Researcher: The target is a core-binding (CB) domain-containing protein from Gammaproteobacteria.

Target sequence: MSLKSPFLKGLQEEMRMRGYSISTEKTYLYWIKAFINFHHKRHPETIGTEEVTQFLVFLADQRNVAINTQKIALNALAYLRGK

Starting antibody Fv, numbered sequentially along each chain: VH: QITLKESGPTLVKPTQTLTLTCTFSGFSLSDSWILASWIRQPPGKALEWLALIFLVTLYSNNPSLKSRLTVTKDTSKNQVVLTMTNMDPVDTATYYCARWSFYTKESYWGQGTLVTVSS VL: DIQMTQSPSSLSTSVGDRVTITCRASQGIDNYLAWYQQKPGKAPKLLIYEASNLQSGVASRFSGSGSGTDFTFTISSLQPEDVATYFCQQSYGDHYTFGQGTKLEIK

Modelled complex:
Amino acid sequence: MSLKSPFLKGLQEEMRMRGYSISTEKTYLYWIKAFINFHHKRHPETIGTEEVTQFLVFLADQRNVAINTQKIALNALAYLRGK
Amino acid sequence: QITLKESGPTLVKPTQTLTLTCTFSGFSLSDSWILASWIRQPPGKALEWLALIFLVTLYSNNPSLKSRLTVTKDTSKNQVVLTMTNMDPVDTATYYCARWSFYTKESYWGQGTLVTVSS
Amino acid sequence: DIQMTQSPSSLSTSVGDRVTITCRASQGIDNYLAWYQQKPGKAPKLLIYEASNLQSGVASRFSGSGSGTDFTFTISSLQPEDVATYFCQQSYGDHYTFGQGTKLEIK
Repeated sequence: MSLKSPFLKGLQEEMRMRGYSISTEKTYLYWIKAFINFHHKRHPETIGTEEVTQFLVFLADQRNVAINTQKIALNALAYLRGK
Repeated sequence: QITLKESGPTLVKPTQTLTLTCTFSGFSLSDSWILASWIRQPPGKALEWLALIFLVTLYSNNPSLKSRLTVTKDTSKNQVVLTMTNMDPVDTATYYCARWSFYTKESYWGQGTLVTVSS
Repeated sequence: DIQMTQSPSSLSTSVGDRVTITCRASQGIDNYLAWYQQKPGKAPKLLIYEASNLQSGVASRFSGSGSGTDFTFTISSLQPEDVATYFCQQSYGDHYTFGQGTKLEIK
């Protein structure tokens, strides 16, 4: 039913093979998980611009989200899009 | 095709407020992947970042000029507007707008506009 | 602010030579470094993003390497059209900073 655990483990393994730092891997997985949880999706899909927009607006509305935090989240989602 | 064009006055007197407009075409200002920027370059000097703007949230920051800068957007006109108060001759520079896409990894710059601040 | 120190400030060399420019950040910036080329009277052109990735349409003689604090930009074989000023720029922090530039000339 849930594809998130096998999917996230696959992303982690790929990042390791590409030589990403452990810090980058942890940060990217954090934001990818947050994004998936925000949208309550059971089935992974190719992300679209509208879904990313809803998530960023949510982050900006929740608190003082620094520009660096938004940049890191977008980098993580761009990596996810490349799948 | 994506283009950016800066527009506004080329001559401003000291203490006046500068308003510059960056007009975009070829993409939506509601695109969450886009980070826009204002950058300036005094004649013969290094580039200086002025503001980063997520078009979706309209966040901007430059600590050295923070109190003088305001950035707004007009989605219906595909424009981002820079307002800079209390202009001084040291602010004479070519002003550029630029955009970066986290999705396509592409950067586009306007051709720039020279703003001279003098009496 | 994250300071970006470029070296050298100017360089004069011959067509066909290998050109190397370095950039050092005052703190770790991972791979969030870009290299720009600027010709007189024109806007900067992005050549390298994220330390080592070529921008679309950029010649393969340009390359970048490094991570953390020390970065290198290389032109493998200098061409006449490469005469320009080159800047590094960090995109790690809440606000971006540029190096002071390296003016490249041909002997």

Modeller: Every structure and binding effect discussed here is predicted by computation, not measured.

Researcher: What does VH L52R/VL D94E do in the first trial?

Modeller: The pair is predicted to be severely damaging. Originally, VH L52 in CDR-H2 rests against target I67, and VL D94 in CDR-L3 hydrogen-bonds to the backbone of target N68. The variant cannot be placed reliably. Charged arginine may suit a hydrophobic neighbour poorly, but either replacement could be responsible.

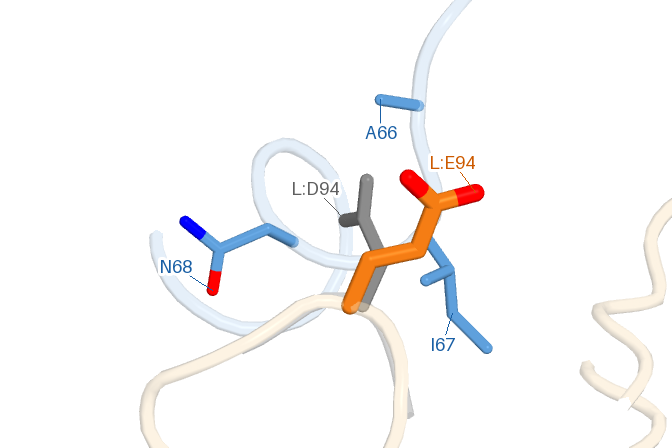
VL D94E overlaid on the earlier pose near target A66, I67 and N68, with the old side chain gray, the new orange and target residues blue. Dashes in these pictures mark polar contacts in a single prediction; the text goes by what most predictions agree on, which may be fewer bonds.

Researcher: What about VH S32R, in CDR-H1?

Modeller: It is predicted to be very damaging. Serine sits against target V52 and T53 and hydrogen-bonds to the latter. With arginine, no dependable arrangement emerges, perhaps because a long, charged side chain does not fit there.

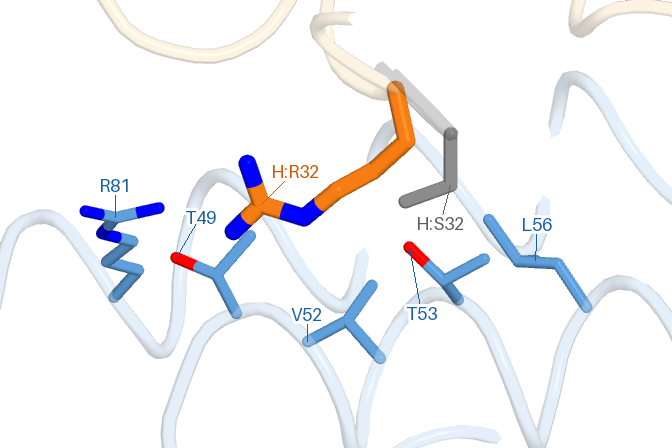
VH S32R beside target T49, V52 and T53.

Researcher: And VL G93N, in CDR-L3?

Modeller: That is predicted to be tolerated, without gain, so the start remains the running best. Both residues hydrogen-bond to target K71 through their backbone, which needs no particular side chain. Elsewhere, VH W33 gains contact with target R81 and VL Y96 bonds to target K71, to no evident benefit.

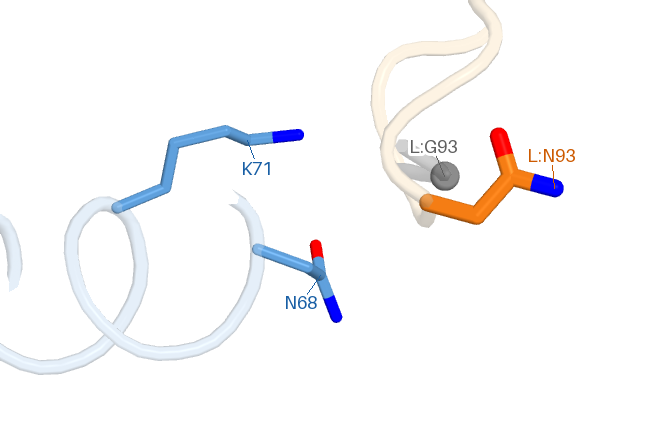
VL G93N near target N68 and K71.

Researcher: How does its neighbour, VL Y92N, fare?

Modeller: The prediction is neutral, and tyrosine stays. It only grazes target N68 and K71, so little seems lost when asparagine makes no lasting contact. The same additional contacts appear as in the previous trial.

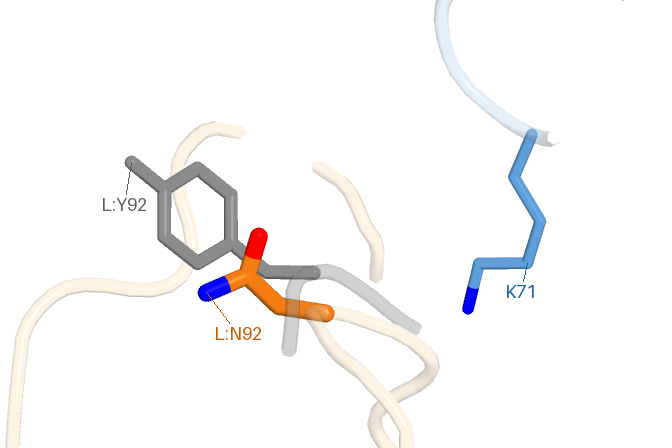
VL Y92N with target K71.

Researcher: What happens with VH F102Y, in CDR-H3?

Modeller: In this background it is predicted to be strongly damaging. Phenylalanine lies against target K71, L74 and N75. Tyrosine adds only a hydroxyl, yet the variant's placement is too uncertain for contacts to explain the loss.

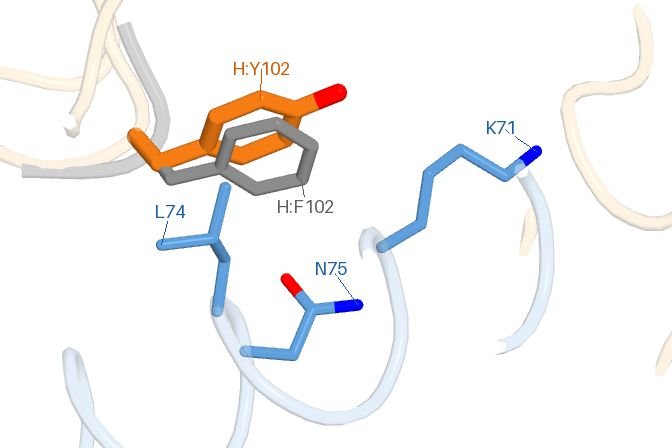
VH F102Y overlaid on the earlier pose, with target K71, L74 and N75.

Researcher: And VH S32P?

Modeller: Proline is predicted to be advantageous, and this variant becomes the running best. It gives up serine's hydrogen bond to target T53 but keeps the packing on target V52 and T53 and adds T49. Its compact nonpolar ring probably suits the methyl groups on this helix, and may also steady the loop.

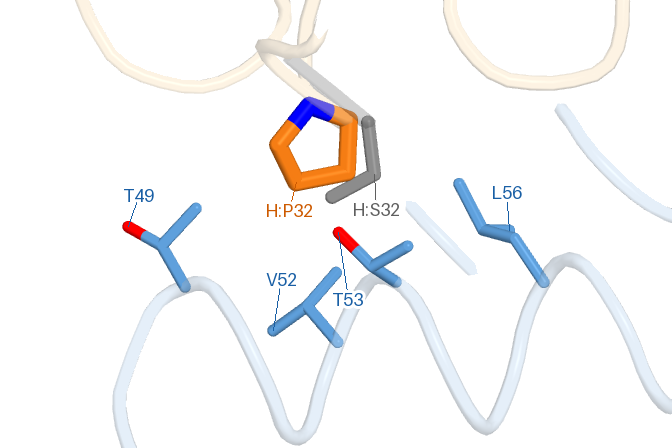
VH S32P beside target T49, V52 and T53.

Researcher: With that proline in place, what does VH F102Y do?

Modeller: Now it is predicted to be tolerated, though no better, so phenylalanine stays. Tyrosine meets the same target residues, K71, L74 and N75, while VL Y96 loses its packing on target K71. The hydroxyl's cost apparently depends on the rest of the binder.

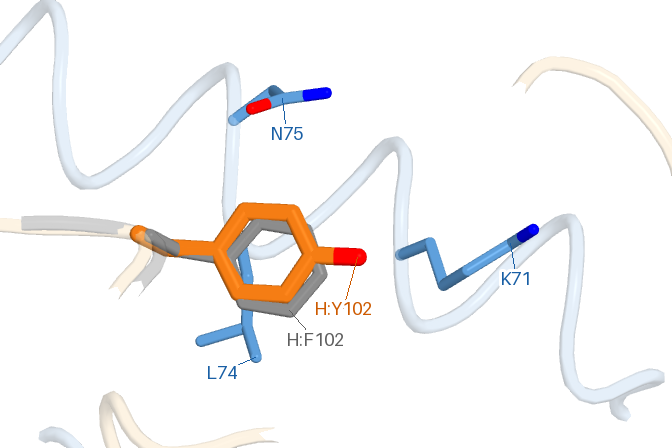
VH F102Y with target K71, L74 and N75.

Researcher: What about VL D94Y?

Modeller: This replacement is predicted to be damaging. In the running best, aspartate touches target I67 and bonds to the backbone of target N68. Tyrosine trades both for packing against that asparagine, suggesting that a short polar side chain fits better.

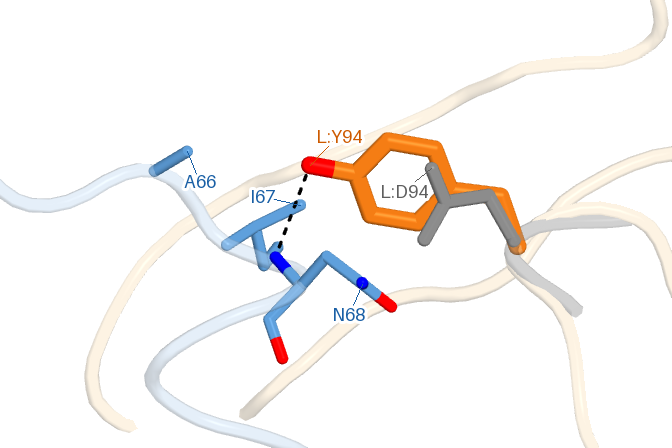
VL D94Y near target A66, I67 and N68, with the old binder overlaid on the new pose.

Researcher: And VH Y59I/VL D94L?

Modeller: Together they are predicted to be highly damaging. In CDR-H2, VH Y59 only brushes target I67, whereas isoleucine packs against target A60 and I67. VH T57 also gains packing on target Q70, and VL Y32 a bond to target Y28. But leucine, like tyrosine before it, exchanges the aspartate's contacts for packing on target N68. That may be the cost, although the trial does not separate the replacements.

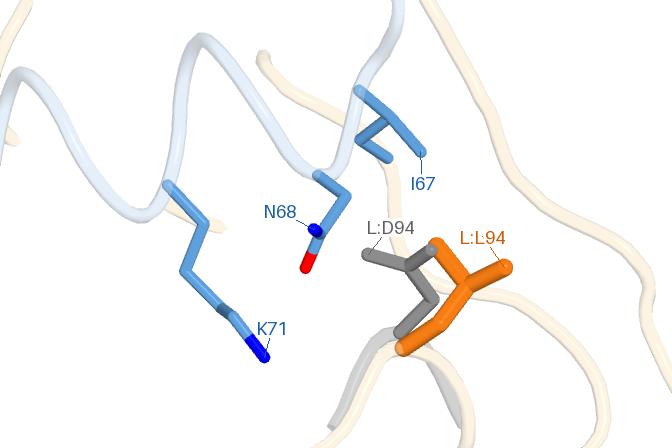
VL D94L near target I67, N68 and K71, with the old binder overlaid on the new pose.

Researcher: How does VH W33P, in CDR-H1, turn out?

Modeller: It is predicted to be severely damaging. Tryptophan spans target V52, L74, L77, A78 and R81, a largely hydrophobic helical surface. The proline variant has no trustworthy placement; presumably its small ring cannot cover that patch, or it distorts the loop.

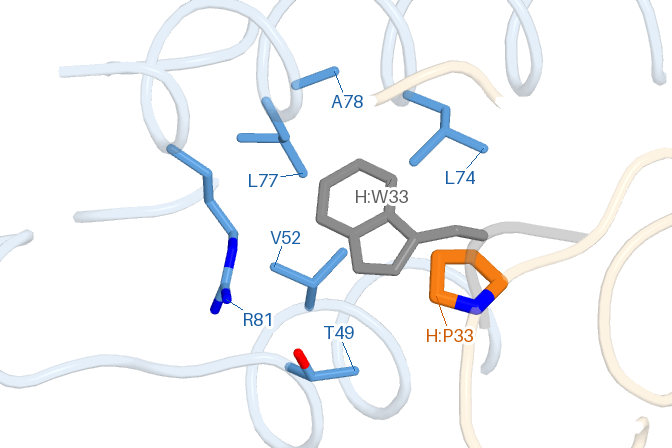
VH W33P with target V52, L74, L77, A78 and R81.

Researcher: What does VL G93K do?

Modeller: Lysine is predicted to be tolerated, and is not carried forward. The backbone bond to target K71 persists, as with asparagine. VL D94 loses its bond to target N68, so that bond alone probably does not explain the preference for aspartate.

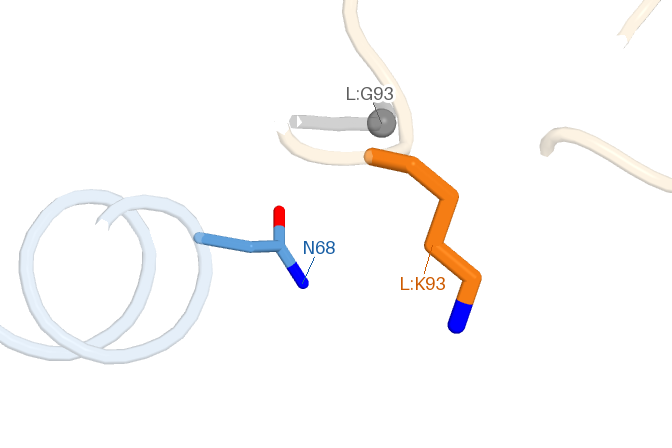
VL G93K near target N68.

Researcher: And VH L58S/Y103K?

Modeller: The pair is predicted to be advantageous and joins the running best. In CDR-H2, leucine has no stable target contact, while serine's hydroxyl can supply the new hydrogen bond to target Q70. In CDR-H3, tyrosine's packing on target R81 gives way to a lysine near that like charge. The new bond looks more helpful than the repulsion, but neither replacement is tested alone.

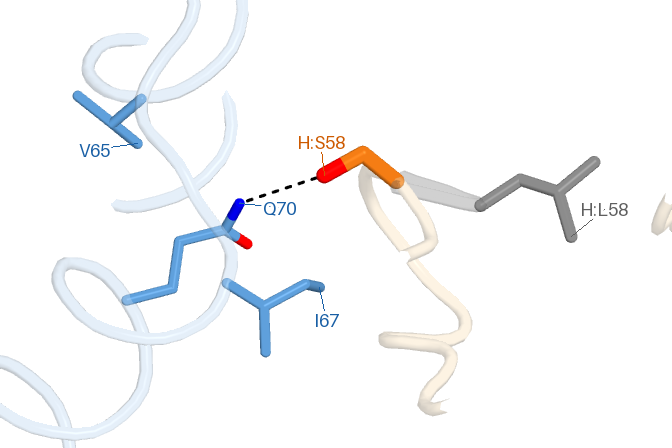
VH L58S near target V65, I67 and Q70, with the old binder overlaid on the new pose.

Researcher: What about VH F54L, in CDR-H2?

Modeller: Leucine is predicted to be advantageous and is kept. Phenylalanine contacts target I67, Q70, K71 and L74; leucine retains only I67 and Q70, and VH L35 loses contact with target K71. A smaller hydrophobic residue may sit more comfortably, but the contacts do not explain the gain.

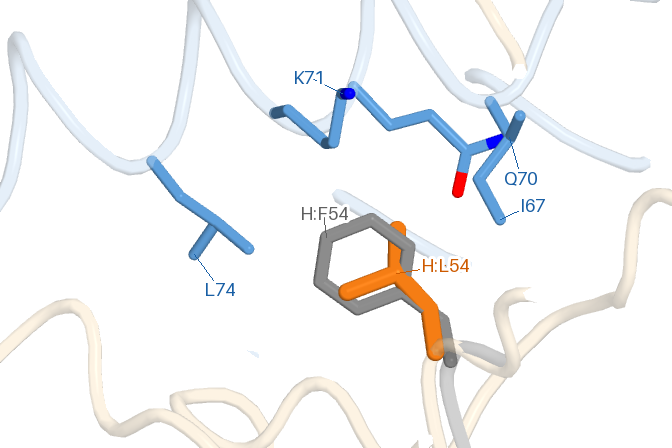
VH F54L with target I67, Q70, K71 and L74.

Researcher: And VH S30T, in CDR-H1?

Modeller: The predicted effect is neutral, so serine stays. Either residue only skims target T53, probably leaving the extra methyl little to do.

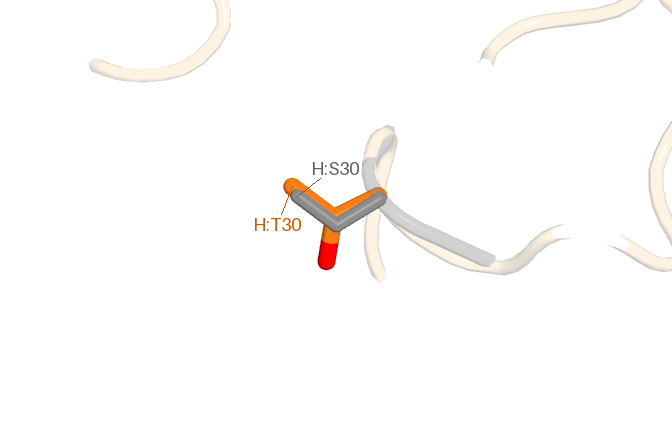
VH S30T, with no target residue close enough to draw.

Researcher: What happens with VH P32S/VL Y92Q?

Modeller: That combination is predicted to be very damaging. Serine regains its bond to target T53 but loses packing on target T49, which now bonds to VH W33. Glutamine preserves the backbone bond that VL Y92 makes to target N68 in the running best, while VH K105 loses its bond to target N75. The earlier single replacements point to losing proline as the likelier cause, without proving it.

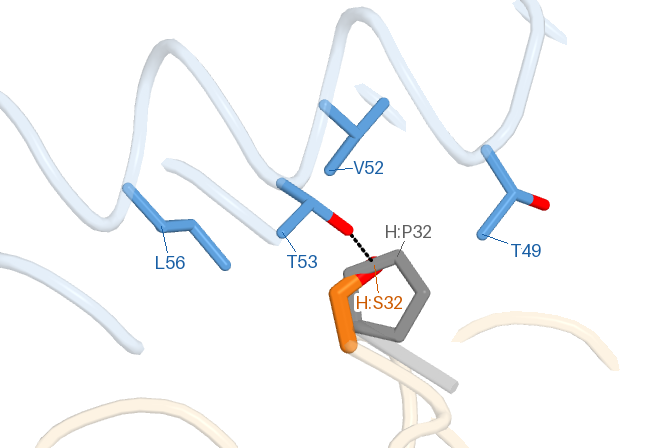
VH P32S beside target T49, V52 and T53.

Researcher: And VH L52A/VL G93P?

Modeller: These are predicted to be damaging, so the running best stands. Leucine lightly touches target I67 and K71, alanine only the former. Proline keeps the backbone bond to target K71 and adds packing on target I72. VH L35, VL D30 and VL Y32 gain contacts with target K71, T24 and Y28, respectively. However, VH K105, VL S91 and VL D94 lose their respective hydrogen bonds to target N75, K71 and N68. This suggests an unfavorable shift, which either replacement could cause.

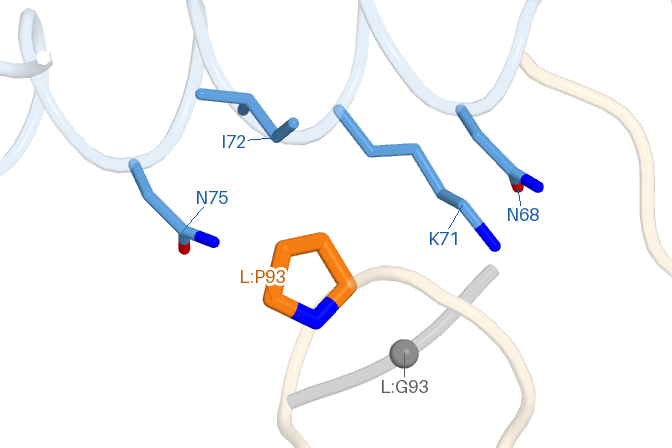
VL G93P near target N68, K71, I72 and N75, with the old binder overlaid on the new pose.

Researcher: Which design is best overall?

Modeller: The one carrying VH S32P/F54L/L58S/Y103K, with VL unchanged, is predicted to be far better than the start, with a confidently modelled interface.

Its sequence: VH: QITLKESGPTLVKPTQTLTLTCTFSGFSLSDPWILASWIRQPPGKALEWLALILLVTSYSNNPSLKSRLTVTKDTSKNQVVLTMTNMDPVDTATYYCARWSFKTKESYWGQGTLVTVSS VL: DIQMTQSPSSLSTSVGDRVTITCRASQGIDNYLAWYQQKPGKAPKLLIYEASNLQSGVASRFSGSGSGTDFTFTISSLQPEDVATYFCQQSYGDHYTFGQGTKLEIK

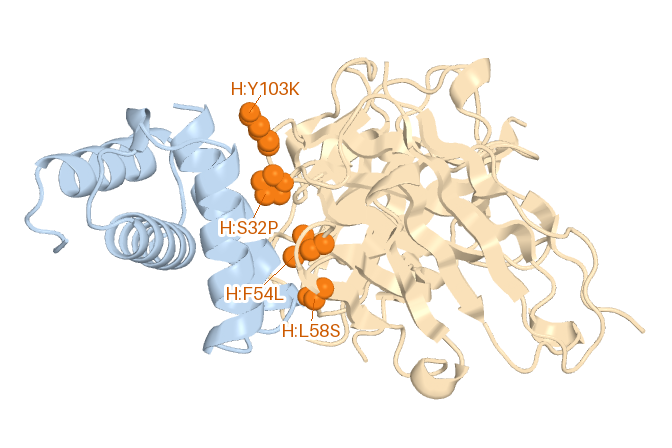
The whole final complex, target pale blue and binder pale orange, with side chains that differ from the start as orange spheres.

Researcher: What does this target want from a binder?

Modeller: The predictions favor nonpolar cover for its helices: proline at VH 32 against target T49, V52 and T53, tryptophan at VH 33 over the patch around target L74 and L77, and an aromatic ring at VH 102, most safely phenylalanine. Near target I67 and Q70, they favor leucine over phenylalanine at VH 54, alongside VH T57, which bonds to target Q70 and lies against target L56, V57 and A60. VH S58 and K103 are favored as a pair.

Polar contacts complete the modelled interface. VH K105 bonds to target N75, the backbone of VL 91 to 93 holds target N68 and K71, and aspartate is preferred at VL 94. The predictions argue against arginine at VH 32, proline at VH 33 and bulkier residues at VL 94, and, less certainly, against replacing VH L52 or putting proline at VL 93.